# Mutations of a minibinder against a nitroreductase domain-containing protein

The target was a nitroreductase domain-containing protein.

Target sequence: MFLDKLNWRYATKKMDPNKAVPEDKVAKIVEAVQMAPSSSGLQPFELFVIRNKDIRAAIRPVSWDQAQITDGSHLLVFAAWDNYSEERIDAVVEQMAAERGGMNDLLKGYYDNLKAMYLPRTAEENYAHAARQAYIALGFAMAAAAELEVDSTPMEGFDPAQVDEILGLKEKGLRSVLLLPLGYRAEEGDWLLPMKKVRKPLTTLVTELD

Starting minibinder: LIPRMKAIISTLESFGESAKDAVEKAKAILDKIENSDGDTTELRPEFFKIANKALEKHGLSVSLFFNFQN

Here is the predicted structure of the unmutated complex.
């Protein structure tokens, strides 16, 4: 049951360095990211799947020395577009046309509307919008990991400029938004594991308007 | 960032004598960061390496002060 897995998972604080996530499970987690919805269907992010131990060892110091980055078996990095550009929007529409039987007046209208909406905005405004889409994809990745009983640690605690430099993201028109180490919880040393999950009461979280 | 670094130091201070050396080193680095007009890129990794090592001796980690919880 999906909700049971949401209770099973937590923001894992210590990973077992001797356990690796099977590649078929990593592939399913990546598929969940691919299937995440995004505003306007732009999918304005890319996912980096990092197995390489030297790259992860370089990222850890600029991510506040968080051990999950090196002790997990995989590191996912969610990188958002640094801006919406005519070229990027064109690529989305061209793919949609190719998959849906070619260009027509409806699709052309959709194309023109996207450009009219996003191109006048500042690069920083568009980046912020794109980053919010990457957060949706993170949610899908964590849910898929939980379903597969794979532990993960969502992270905002890193220096984006340094991670971007290590991964060469600026040259690709990307900015790092989130890290997600994948692995398996350690038997000992995870201070969060024995703690009860705490959430707002539904009476606080939810307002119903009849 | 700096409020989080101060919180880490405060937590280390609560460990008493066992963390005294780490507290002194971390405070010195934070003072350099707070008083720097220049690039502090190299100082931040040093701070967190020292702090995280000390926190781990007490069953904690820098993740307590960052990232998503639960």
């Amino acid at each position: 049951m999906f909700l049971d897995k949401l209770n099973w998972r937590y923001a894992t604080k210590k990973m077992d360095p001797n356990k690796a996530v099977p590649e078929d499970k990593v592939a399913k987690i990546v598929e969940a990211v691919q299937m995440a919805p995004s505003s306007s269907g732009l999918q304005p992010f890319e996912l980096f799947v990092i197995r390489n131990k030297d790259i992860r060892a370089a990222i850890r110091p600029v991510s506040w020395d968080q051990a999950q980055i090196t002790d997990g078996s995989h590191l996912l990095v969610f990188a958002a577009w640094d801006n919406y550009s005519e070229e990027r929007i064109d690529a989305v529409v061209e793919q949609m046309a190719a998959e849906r039987g070619g260009m027509n007046d409806l699709l052309k209208g959709y194309y023109d509307n996207l450009k009219a909406m996003y191109l006048p905005r500042t690069a920083e405004e568009n980046y912020a919008h794109a980053a919010r889409q990457a957060y949706i994809a993170l949610g899908f990745a964590m849910a898929a990991a939980a379903e597969l009983e794979v532990d993960s640690t969502p992270m905002e605690g890193f220096d984006p400029a340094q991670v971007d430099e290590i991964l060469g993201l600026k040259e690709k028109g990307l900015r790092s938004v989130l890290l997600l180490p994948l692995g398996y919880r350690a038997e000992e040393g995870d201070w969060l594991l024995p703690m009860k999950k705490v959430r707002k009461p539904l009476t606080t979280l939810v307002t119903e308007l009849d | 960032l700096i409020p989080r670094m101060k919180a880490i130091i405060s937590t280390l201070e609560s460990f008493g004598e066992s963390a005294k050396d780490a507290v002194e080193k971390a405070k010195a680095i934070l003072d350099k960061i707070e008083n720097s007009d220049g690039d502090t890129t190299e100082l931040r990794p040093e701070f967190f390496k020292i702090a995280n090592k000390a926190l781990e001796k007490h069953g904690l980690s820098v993740s307590l002060f960052f990232n998503f919880q639960n």

All structures, and every gain, loss or lack of change described here, were computed rather than measured.

## 1. L60M/N67V/F68K

The binder mutant L60M/N67V/F68K greatly underperformed the starting design in silico. Binder L60 had rested against target W191, while N67 hydrogen-bonded to target Q66 and the backbone of target E156 and G157. In the same C-terminal loop, F68 had lain against target P154, M155, E156 and L178. The mutant could not be placed reliably. Losing a polar anchor and exchanging a ring for a charge were both plausible costs, but their effects could not be separated.

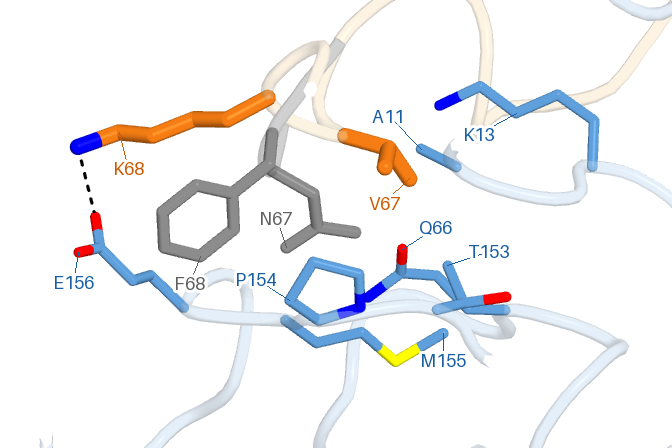
Binder F68K and N67V near target K13, Q66 and P154 to E156, with old side chains in gray, new ones in orange and target residues in blue. The close-ups each come from a single predicted structure, whose polar contacts are dashed; the description keeps to bonds found in a majority of the models.

## 2. F68D

With F68D alone, computed binding went down, and the starting design remained the incumbent. No dependable pose emerged. Aspartate is too short to cover target P154, M155 and L178 as phenylalanine had, and its charge would lie near target E156, which suggested that this site preferred a large nonpolar group.

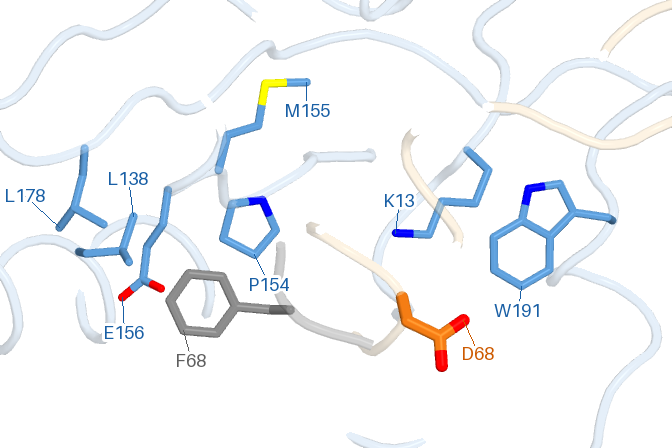
Binder F68D, laid onto the earlier design's pose, among target P154, M155, E156 and L178.

## 3. N67D/F68W

N67D/F68W produced a predicted gain and became the incumbent. Binder D67 preserved the asparagine's hydrogen bonds and added packing against target E156. W68 kept the backbone hydrogen bond to target K13 and the contacts with P154 and E156, but reached target Y135 and L138 in place of M155 and L178. Binder N70 also shifted from target K197 to R199. The larger ring may have filled its site better, although neither mutation was tested alone.

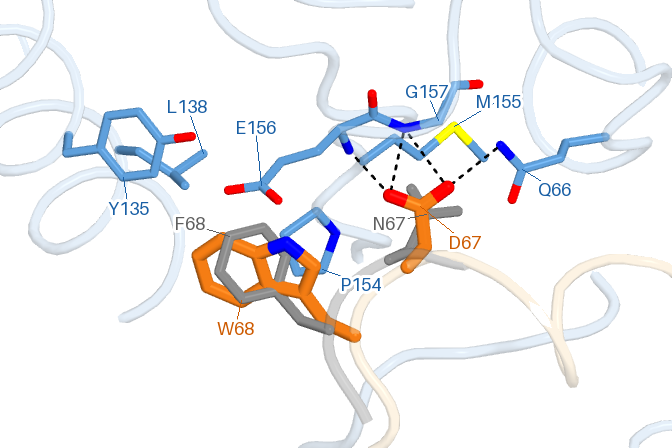
Binder F68W and N67D with target Q66, Y135, L138 and P154 to G157.

## 4. L64F

L64F left computed binding essentially unchanged and was not retained. In the binder's fourth helix, phenylalanine leaned on target W191 just as leucine had, and binder Q69 also came against that tryptophan. Either hydrophobic side chain appeared adequate here.

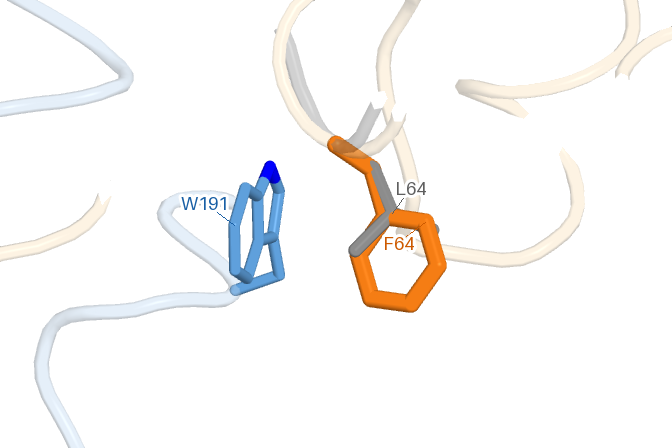
Binder L64F beside target W191.

## 5. P45M/F66W/N70F

A large predicted loss followed P45M/F66W/N70F. In the incumbent, binder P45 in the third helix had touched target P61, and binder F66 in the fourth had met target W64. The terminal N70 had packed against target R199 and shared a backbone hydrogen bond with target A11. Every replacement added bulk, so crowding was possible, but the mutant's pose was too uncertain to locate a cause.

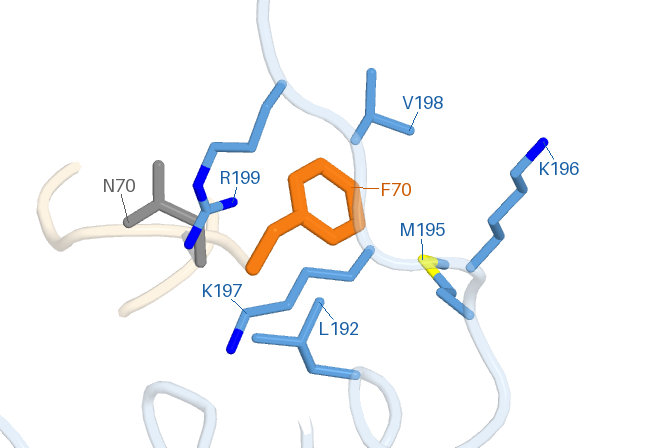
Binder N70F near target L192 and M195 to R199.

## 6. G59K/Q69Y

G59K/Q69Y was computed to be unfavorable. Both binder loop positions had been peripheral, with G59 grazing target G189 and W191, and Q69 only brushing target A11, K13, W191 and L192. These faint contacts did not explain the loss, and the mutant had no trustworthy pose.

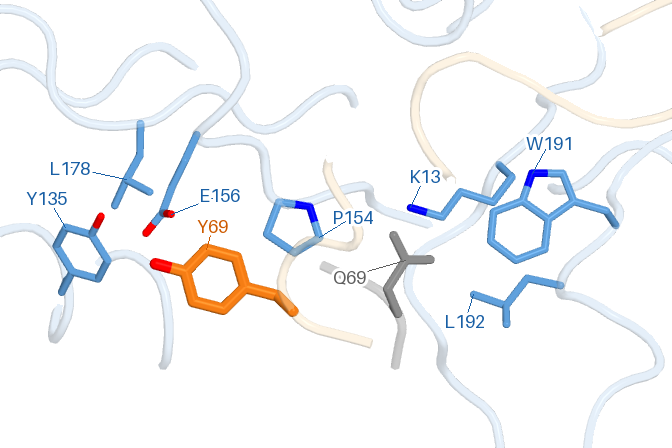
Binder Q69Y, laid onto the earlier design's pose, near target K13, W191 and L192.

## 7. Q69H

Q69H performed about as well as the incumbent in silico and was not kept. The histidine packed against target W191, which the glutamine had only skimmed, but this closer contact brought no evident benefit.

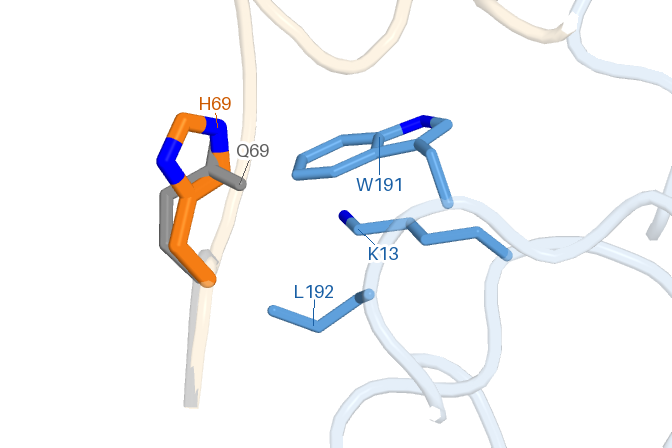
Binder Q69H with target K13, W191 and L192.

## 8. G59L/Q69L

Computed binding fell sharply with G59L/Q69L. Leucine at these marginal positions might have suited nearby target W191, yet no convincing complex was obtained. Both unfavorable double mutants at these positions had replaced binder G59, so the loop may have needed glycine's backbone freedom. Tyrosine and leucine at binder position 69 could also have been responsible.

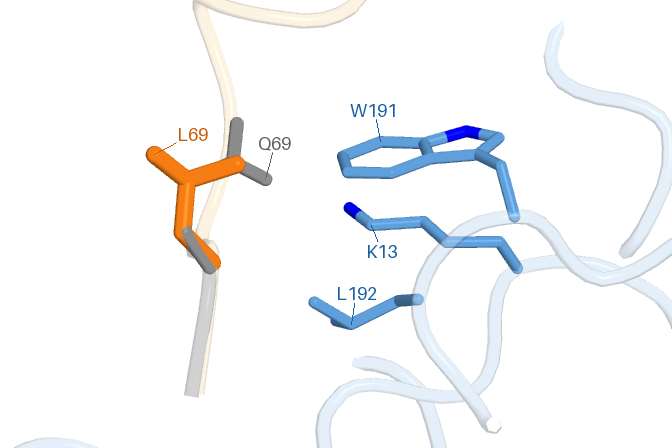
Binder Q69L with target K13, W191 and L192.

## 9. F66V

F66V outperformed the incumbent in silico and replaced it. The smaller valine still touched target W64, although binder V62 no longer packed there. Meanwhile, binder D67 settled against target Q66, W68 gained a hydrogen bond to target E156, and Q69 packed on target W191. Removing bulk probably let the adjoining loop seat more closely, a reading consistent with the loss seen in the mutant containing F66W.

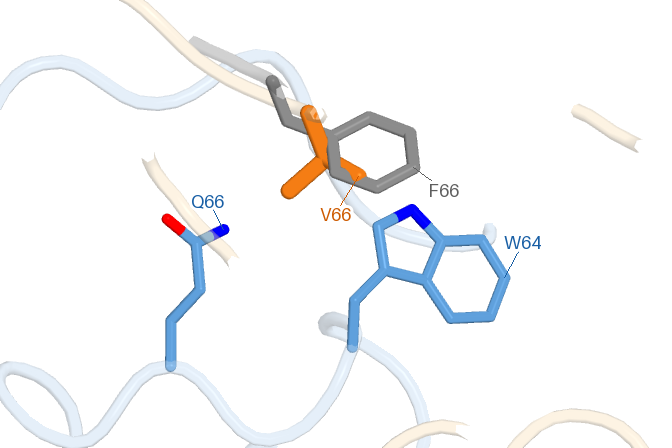
Binder F66V beside target W64 and Q66.

## 10. V62N/L64I

V62N/L64I was expected to reduce affinity substantially. Binder V62 had made only glancing contact with target W64 and Q66, whereas binder L64 had lain against target W191. The mutant's placement was unresolved. Asparagine and the β-branched isoleucine both favor helices less than leucine does, so the short fourth helix may have been disturbed, but neither mutation could be singled out.

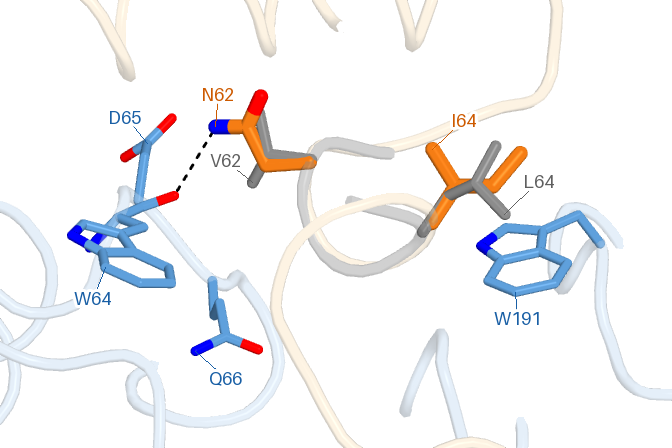
Binder V62N and L64I with target W64, D65, Q66 and W191.

## 11. P45I/K57E/L64F

Computed binding went up with P45I/K57E/L64F, and all three mutations passed into the new incumbent. Binder I45 extended the proline's contact with target P61 to target V62, while binder R44 lost its packing against target W64. Binder position 57 made no persistent target contact as either lysine or glutamate, and F64 stayed on target W191. Since L64F had been neutral earlier, broader hydrophobic coverage by I45 was a plausible explanation, though it was not isolated.

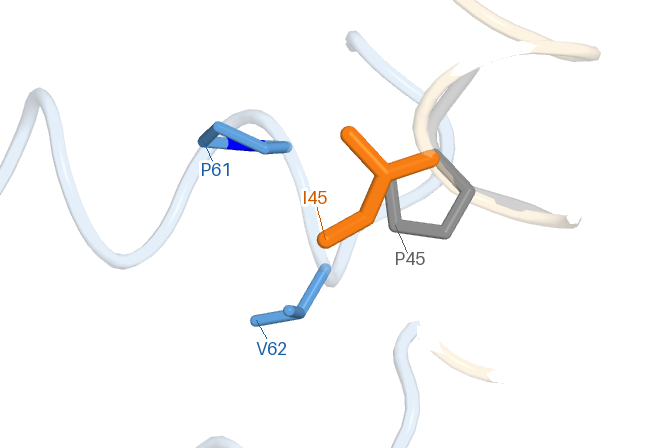
Binder P45I against target P61 and V62.

## 12. Q69H

On the new background, Q69H was computed to be neutral, and the incumbent stood. Histidine and glutamine both rested on target W191. Binder N70 acquired a backbone hydrogen bond to target R9, again showing that an added contact need not yield a predicted gain.

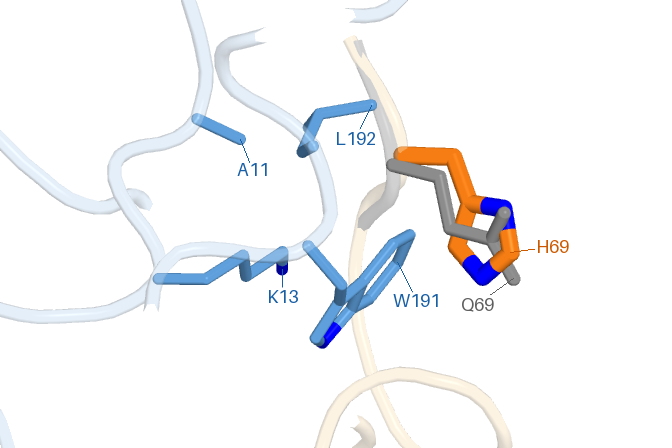
Binder Q69H near target A11, K13, W191 and L192.

## 13. L60V/Q69H

L60V/Q69H underperformed the incumbent in silico. Both positions still contacted target W191, binder V62 regained target W64, and binder N70 formed the backbone hydrogen bond to target R9. Because Q69H alone had been neutral on this background, the comparison implicated L60V. The shorter valine presumably covered the tryptophan less well than leucine.

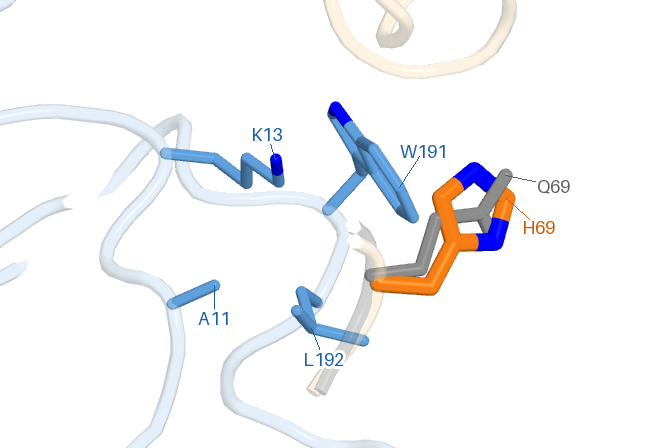
Binder Q69H near target A11, K13, W191 and L192.

## 14. I45R/E56D/S63F

I45R/E56D/S63F was computed to be strongly unfavorable. Binder I45 had covered target P61 and V62, E56 had scarcely reached target A67, and S63 had sat against target K13. No reliable pose showed what replaced these contacts. Arginine may have been ill suited to a nonpolar patch, or phenylalanine too large for the serine's space.

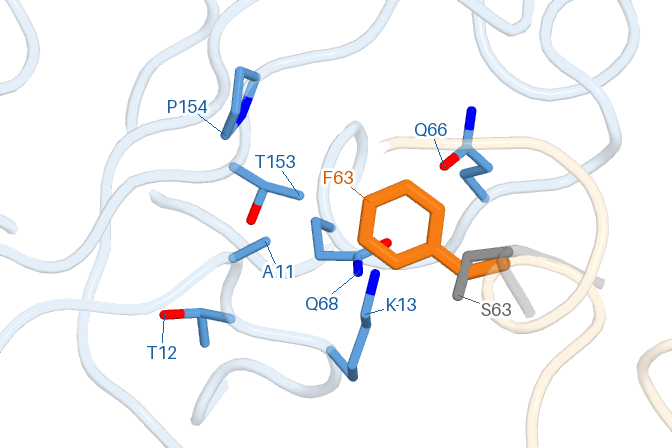
Binder S63F near target A11 to K13, Q66, Q68, T153 and P154.

## 15. L1M/L60V

L1M/L60V gave a large predicted loss. At the binder's N-terminus, methionine retained leucine's contact with target W64, but V60 now hardly reached target W191. Binder V62 gained contact with target Q66, and N70 lost its backbone hydrogen bond to target R199. The weakened W191 contact agreed with the earlier cost of L60V, although L1M may have contributed.

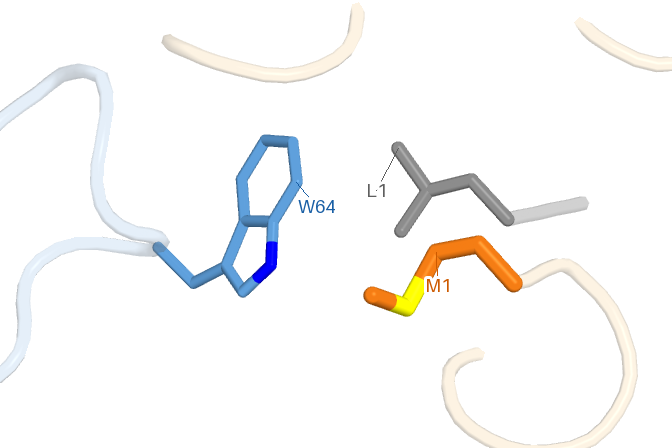
Binder L1M beside target W64.

## The final design and the target's preferences

The best design was the incumbent established by mutant 11, carrying P45I/K57E/L64F/F66V/N67D/F68W. It greatly outperformed the starting design in silico, and its interface was modelled with confidence.

Final minibinder: LIPRMKAIISTLESFGESAKDAVEKAKAILDKIENSDGDTTELRIEFFKIANKALEEHGLSVSFFVDWQN

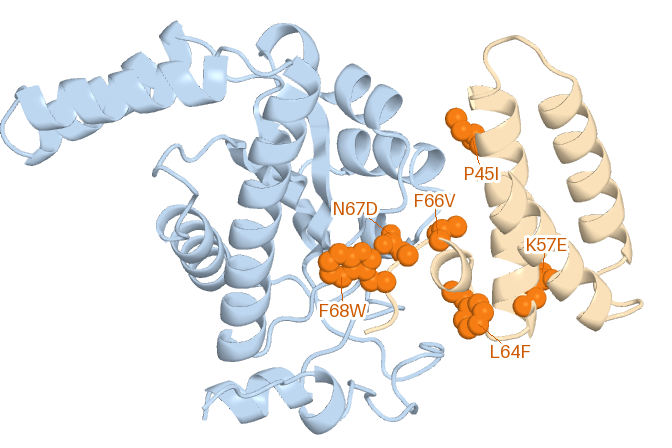
The final complex, with the target in pale blue, the binder in pale orange and side chains that differ from the start as orange spheres.

The predictions favored a large aromatic residue at binder position 68, with tryptophan reaching target Y135, L138, P154 and E156. Beside it, they favored aspartate or asparagine at position 67, hydrogen-bonding to target Q66 and the E156–G157 backbone, and valine over phenylalanine at position 66.

Hydrophobic binder residues covered two target tryptophans. Target W64 was met by L1, F48 and V66, while target W191 was best served by leucine at position 60 and accepted leucine or phenylalanine at 64, with glutamine or histidine at 69. Isoleucine at binder position 45 appeared to suit target P61 and V62. Polar anchors also persisted, though they were never mutated: binder R44 formed a salt bridge with target D159, N52 hydrogen-bonded to target D65, and S61 to target W191.

The predictions argued most directly against aspartate at binder position 68 and valine at 60. More tentatively, because these changes came only in combinations, they disfavored replacing binder G59, V62 or D67's polar group, placing a positive charge at 45 or 68, and adding bulk at 63, 66 or 70.